# Designing a minibinder for KIF-binding protein

The target was KIF-binding protein from an unclassified Alteromonas, possibly a single domain of it.

Target sequence: MHLANLIRRDHRQWIESNPYEAFEKVKTMLAYGKQLLKYQHYHQALPYLSSAYETTQVIFNLVPRSPQLITTMTSNAIMLADAYKETSHYQASMWVLECTQDRLQADILKQHELCTKVVFFKHCADIVKQAIEELKAITLNSSFYGNVNKSDYHLH

Starting binder: DLIEFLREAREEYEDDEDLADEIEDAIEMFEDADDDDDDDDDDIAEEYAEQALELILILKQLRKLR

This is the structural model for those sequences.
Amino acid sequence: MHLANLIRRDHRQWIESNPYEAFEKVKTMLAYGKQLLKYQHYHQALPYLSSAYETTQVIFNLVPRSPQLITTMTSNAIMLADAYKETSHYQASMWVLECTQDRLQADILKQHELCTKVVFFKHCADIVKQAIEELKAITLNSSFYGNVNKSDYHLH
Amino acid sequence: DLIEFLREAREEYEDDEDLADEIEDAIEMFEDADDDDDDDDDDIAEEYAEQALELILILKQLRKLR
Repeated sequence: MHLANLIRRDHRQWIESNPYEAFEKVKTMLAYGKQLLKYQHYHQALPYLSSAYETTQVIFNLVPRSPQLITTMTSNAIMLADAYKETSHYQASMWVLECTQDRLQADILKQHELCTKVVFFKHCADIVKQAIEELKAITLNSSFYGNVNKSDYHLH
Repeated sequence: DLIEFLREAREEYEDDEDLADEIEDAIEMFEDADDDDDDDDDDIAEEYAEQALELILILKQLRKLR
């Protein structure tokens, strides 16, 4: 219930009305989540990293895709997936990485030239691809794995 | 300019062989792009280099924790 209460304070309507202020909040939440990961407080990091990730996904459709925004989304995904993995939420970890990879690939497909921006998106996508392969290797050595469904979440 | 920024970063971090190798991999990737680029986005190219390095540094931190 505590995670649901924290999530309810971040709502889509405010983000859509204040995307640049929401992005500053994302950076703050990521800094705190990153510090919690540094001390291996994986479970405690989840609400900050997941709220930041959700907020970033909304912002991504509303503002220009600057290098800072793309890096923030990519690093957020990597950190959140790491926290999910370390807390044995393998389906959620894979979902975050695949969702992020899909967004990066969609932007790459819109470009017709191999310019610096496309190479940067490919750099980010390669990093996400590496994380996916590492996670697949772990889940192949485990008896637990399954399909992730975007509508498969619990209200408490 | 983007390439030169990354080469200077590689030298700054040369004592960390794994980090220097990852920076070199990024340099090689961005070198392939320079053949197709226009030179009218110097400020944005520098930002791309800074963010590419930032992502590499974040990954180093996460892997050090393991």

All structures, and every gain, loss or lack of change described here, were computed rather than measured.

## The polar rim and the hydrophobic center

The first step combined E22R and Q61E, and predicted affinity rose. In the binder's helix 2, Glu22 had lacked a stable partner, whereas Arg22 hydrogen-bonded to target Gln130. In helix 3, Gln61 had only grazed target Lys34, and the negatively charged Glu61 formed a salt bridge with it. Either contact could have contributed, and both edits were kept.

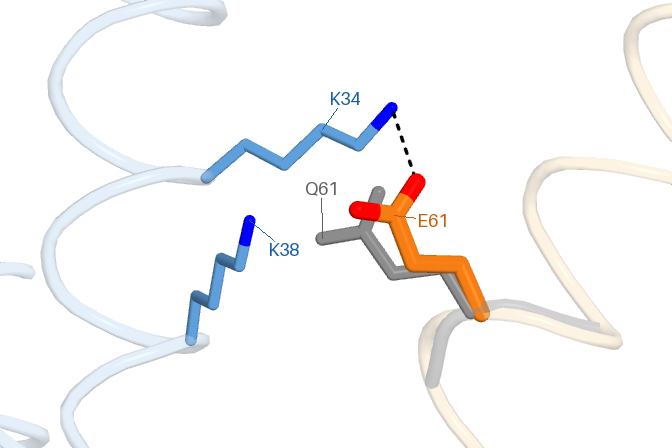
Q61E beside target Lys34 and Lys38, with the old side chain gray, the new one orange and target residues blue. Dashes in these pictures mark polar contacts in a single prediction; only those that persist from model to model count as bonds in the text.

F30Y made binding far less likely, by the model, and was dropped. Binder Phe30, in helix 2, had rested against target Thr116, Val119 and Phe120, but the tyrosine variant could not be placed reliably. Tyrosine adds only a hydroxyl, which suggests that this largely nonpolar patch lacked room or a hydrogen-bond partner for it.

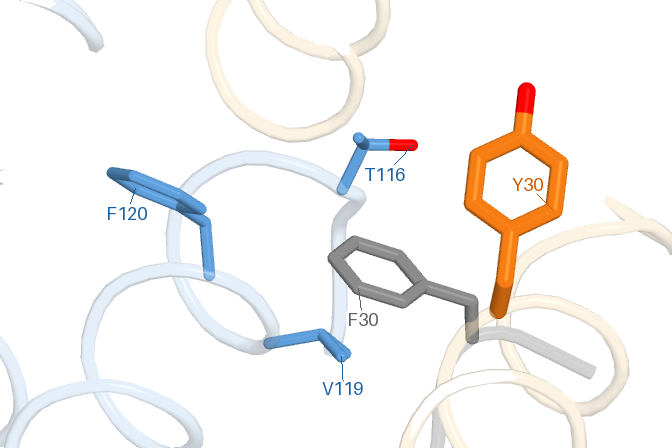
F30Y laid onto the earlier pose, with target Thr116, Val119 and Phe120.

L59W, in helix 3, was computed to be favorable and was carried forward. Binder Leu59 had contacted target Ile78 and Ile127. Tryptophan kept both, extended to target Gln130, Ala131 and Glu134, and hydrogen-bonded to Gln130. Its broad ring probably covered surface that leucine could not reach.

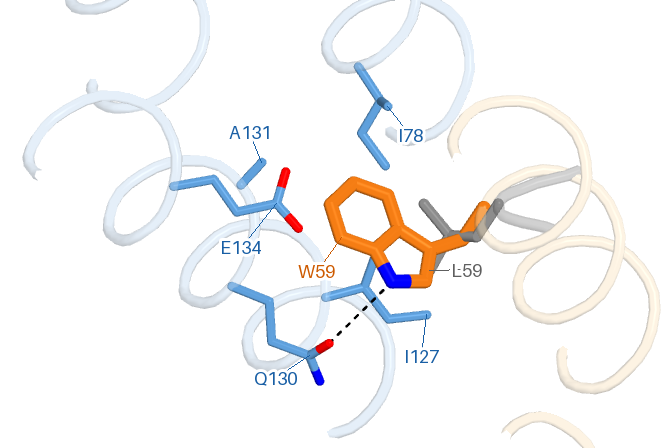
L59W among target Ile78, Ile127, Gln130, Ala131 and Glu134.

## Around target Thr116 and Pro67

With D34V, D37N and D40E together, predicted affinity rose. Binder position 34, in helix 2, traded a backbone hydrogen bond with target Leu114 for light contact with Thr116. In the binder's loop, two previously unengaged positions reached the target: Asn37 brushed target residues 113 to 115, while Glu40 lay against target Cys115 and Thr116, hydrogen-bonding to the latter's backbone and side chain. Glutamate's extra reach may have mattered, although no edit was tested alone. All three joined the best design so far.

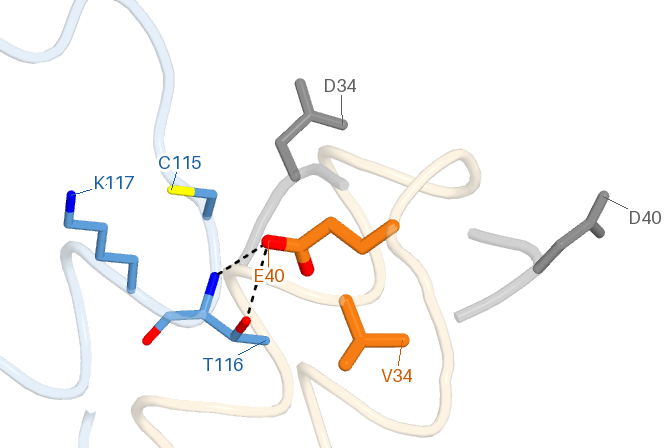
D40E and D34V near target Cys115, Thr116 and Lys117, with the old binder laid onto the new pose.

E47P left predicted affinity essentially unchanged and was not adopted. Binder Glu47, in helix 3, had leaned on target Pro67, while proline only skimmed Pro67 and Gln68. Glutamate was apparently not essential there.

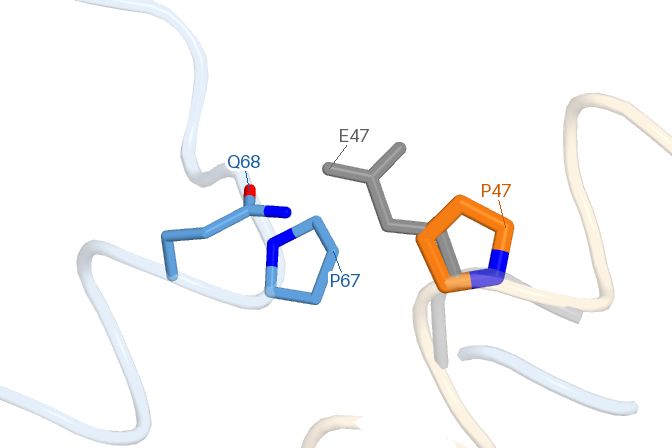
E47P beside target Pro67 and Gln68.

The combination of E40L, E47D and Q51M was computed to be strongly unfavorable and was discarded. Binder Leu40 still met target Thr116 but lost both hydrogen bonds, and the shorter Asp47 hardly reached target Pro67. In helix 3, Met51 preserved glutamine's contacts with target Pro67, Gln68, Thr71 and Phe120, but not its hydrogen bond to Thr71. Nonpolar contact seemed a poor substitute for these polar links.

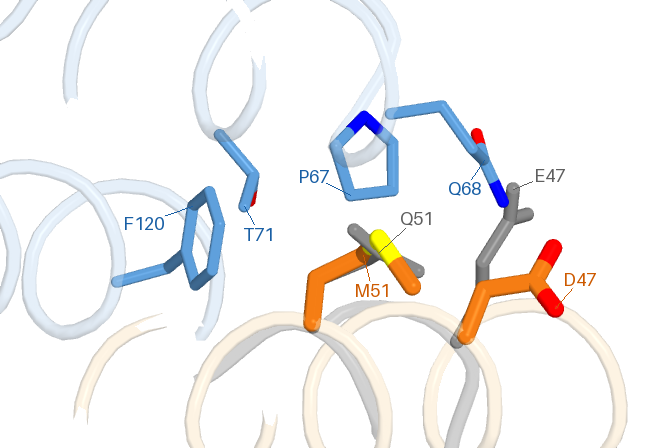
Q51M and E47D with target Pro67, Gln68, Thr71 and Phe120.

## Along the binder's helices

Predicted affinity fell steeply with M29K, L62I and R63K, and none was kept. Binder Met29 had lain against target Val119 and Lys122, Leu62 against target Ile78 and Met79, and Arg63 had formed salt bridges with target Asp82 and Glu134. No dependable arrangement emerged for the variant. A positive charge near target Lys122 was one possible cause, but the three effects could not be separated.

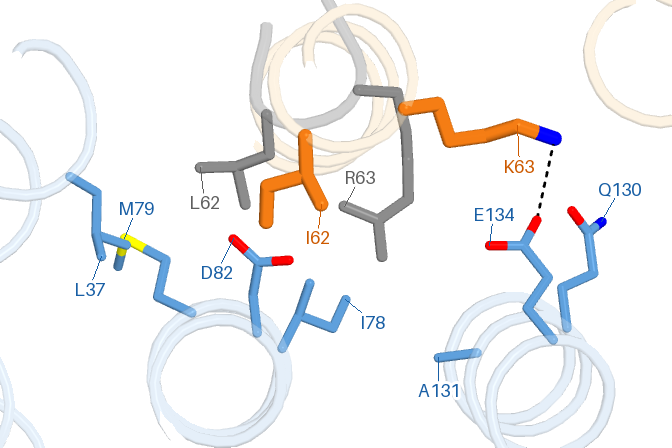
L62I and R63K with target residues including Ile78, Met79, Asp82 and Glu134.

A45V was computed to be about neutral, so alanine stayed. Both side chains at this helix 3 position touched target Thr116, and valine's extra bulk found no new partner.

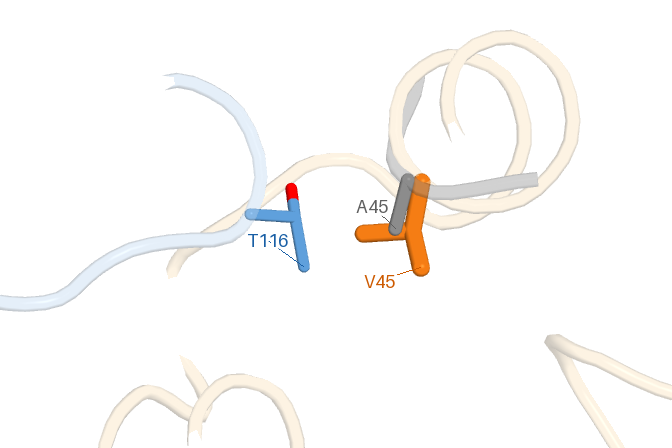
A45V beside target Thr116.

Pairing D36E with I58V lowered predicted affinity, and both were set aside. Binder position 36, ending helix 2, grazed target Leu114 with either acid. In helix 3, the smaller Val58 contacted target Ile78 instead of Ser75, while binder Arg66 replaced Arg63 as the partner of target Asp82. These mixed shifts singled out no cause.

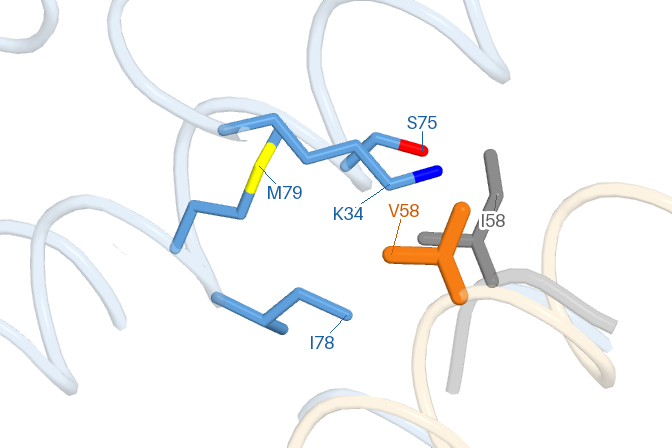
I58V among target Lys34, Ser75, Ile78 and Met79.

E47T with L62I gave a design far less likely to bind, by the model, and it was rejected. Binder Thr47 still touched target Pro67, and Ile62 added target Asp82 to its neighbors Ile78 and Met79. Elsewhere, target Thr116 lost contact with binder Ala33 and Ala45, along with its backbone hydrogen bond to binder Glu40.

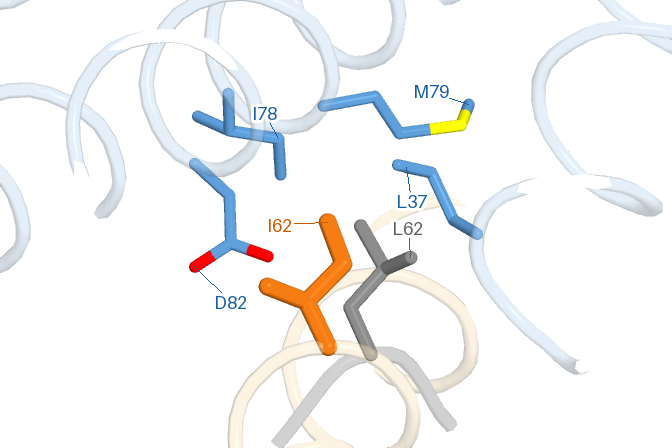
L62I, made alongside E47T, with target Leu37, Ile78, Met79 and Asp82.

L62I alone also lowered predicted affinity, though less severely, and leucine was retained. Binder Ile62 again reached target Asp82, which lost its salt bridge to binder Arg63, and binder Ala33 and Ala45 again left target Thr116. Isoleucine branches nearer the backbone and may have altered how the helix sat. The comparison suggested that E47T had added to the preceding loss.

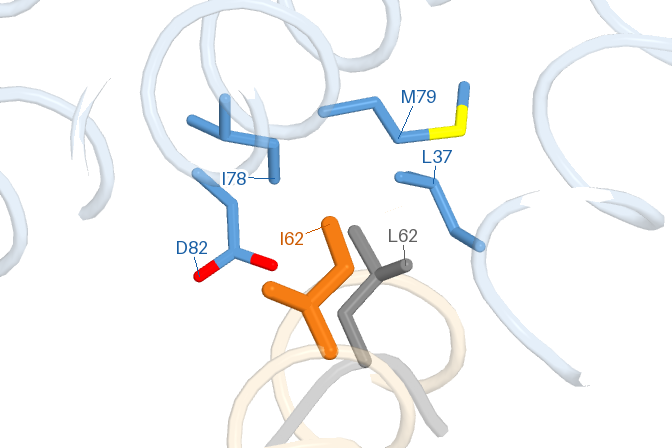
L62I alone, with target Leu37, Ile78, Met79 and Asp82.

## Helix 2 opposite target Val119 and His123

A26Q caused a large fall in predicted affinity and was not kept. Binder Ala26 had made no lasting contact, whereas glutamine touched and hydrogen-bonded to target His123. Binder Met29 meanwhile lost target Lys122. Despite its new bond, the longer side chain may have crowded the facing helices.

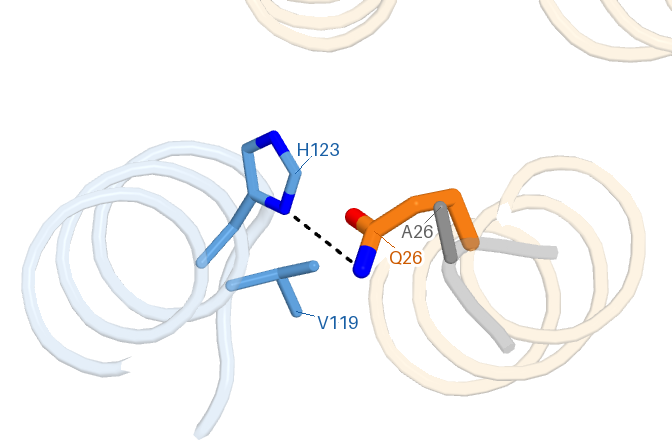
A26Q beside target Val119 and His123.

A33L was computed to be highly unfavorable and was abandoned. Binder Ala33 had fitted against target Cys115, Thr116 and Val119. Leucine added target Leu114, but binder Ala45 lost target Thr116, as though the larger residue had wedged the surfaces apart.

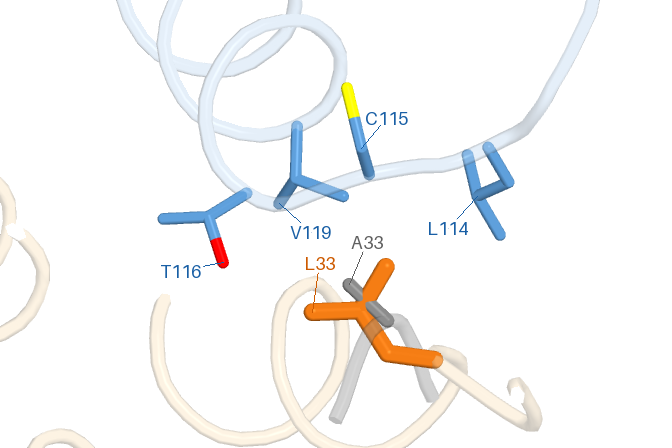
A33L among target Leu114, Cys115, Thr116 and Val119.

When A26Q was combined with D36E, predicted affinity fell far below that of the best design so far, which stood. Binder Gln26 again bonded to target His123, and Glu36 stayed at the fringe of target Leu114. The result resembled that of A26Q alone.

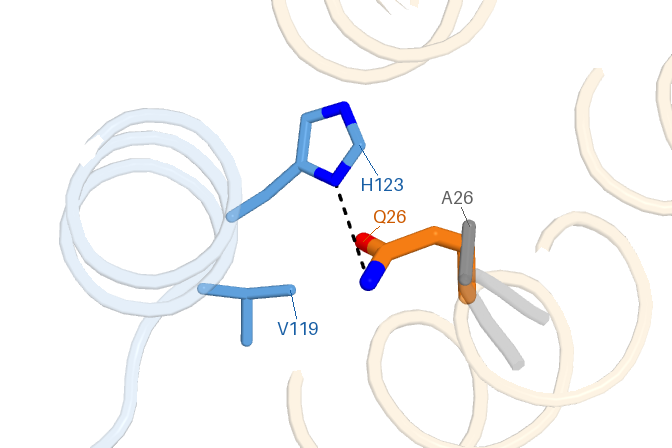
A26Q, made alongside D36E, with target Val119 and His123.

M29W, F30Y and A33L together made binding much less likely in the model and were discarded. All three enlarged binder residues that had surrounded target Val119, and the variant's placement became uncertain. This was consistent with the separate penalties for F30Y and A33L, leaving the effect of M29W unknown.

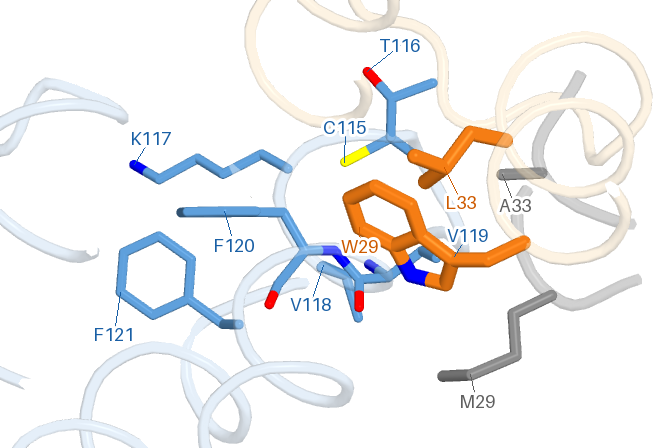
A33L and M29W laid onto the earlier pose, beside target Cys115 through Phe121.

## The middle of helix 3

A step with N37D, Q51M and W59M sharply reduced predicted affinity and was not retained. Binder position 37 lost its faint contact with the target loop, and Met51 lacked glutamine's contact with target Gln68 and hydrogen bond to Thr71. Binder Met59 reached only target Ile78 and Ile127, as leucine once had. Any of these losses could have contributed.

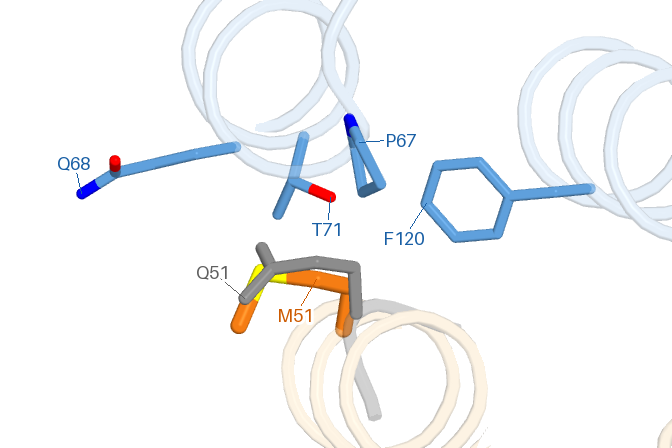
Q51M among target Pro67, Gln68, Thr71 and Phe120.

E50Q was computed to be unfavorable, so glutamate remained. Neither residue had a steady target partner. Several binder contacts with target Thr116 disappeared, but nothing at the edited site explained why removing the charge mattered.

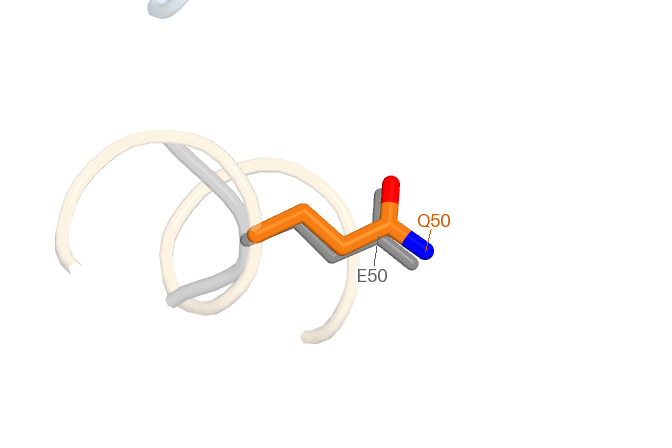
E50Q, with no target residue near enough to draw.

With Q51V, A52Y and W59T, predicted affinity fell greatly, and the edits were rejected. No trustworthy complex was obtained. Valine could not supply the hydrogen bond from binder Gln51 to target Thr71, and threonine lacked the reach of binder Trp59. Tyrosine may also have overfilled the space where binder Ala52 had met target Phe120 and His123.

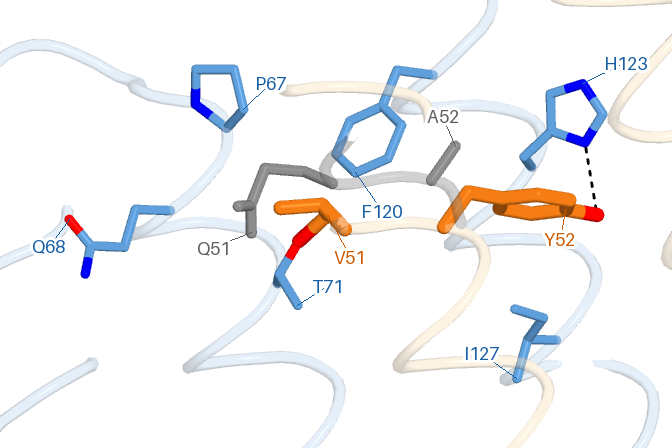
Q51V and A52Y with target residues including Thr71, Phe120 and His123.

## What this target wants from a binder

The best design overall carried E22R, D34V, D37N, D40E, L59W and Q61E. Its predicted affinity was far above that of the start, and its interface was modelled with confidence.

Final binder: DLIEFLREAREEYEDDEDLADRIEDAIEMFEDAVDDNDDEDDDIAEEYAEQALELILIWKELRKLR

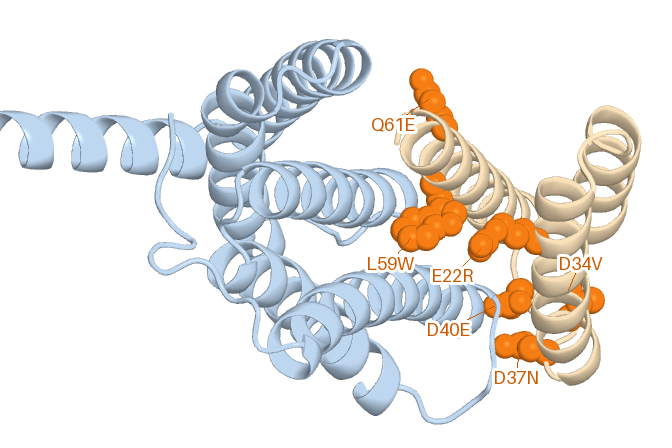
The whole complex, with the target pale blue, the binder pale orange and side chains changed from the start as orange spheres.

The predictions favored a largely hydrophobic center: phenylalanine at binder position 30 against target Val119 and Phe120, tryptophan at 59 spanning target Ile78 and Ile127, and leucine at 62 against target Ile78 and Met79. Binder Met29, Tyr48, Ala52, Leu55, Ile56 and Ile58 completed this surface, although none was tested individually.

Around it, the favored design placed polar side chains that matched their partners: binder Glu40 with target Thr116, binder Gln51 with target Thr71, binder Arg22 with target Gln130, binder Glu61 with target Lys34, and binder Arg63 with target Asp82 and Glu134. Support for these came only from combined edits.

On the binder, valine at 45 and proline at 47 were tolerated without benefit. The predictions favored keeping alanine at 26 and 33 and glutamate at 50, and avoiding tyrosine at 30 and isoleucine at 62. Extra bulk at those two alanines was disfavored even when it created new contacts.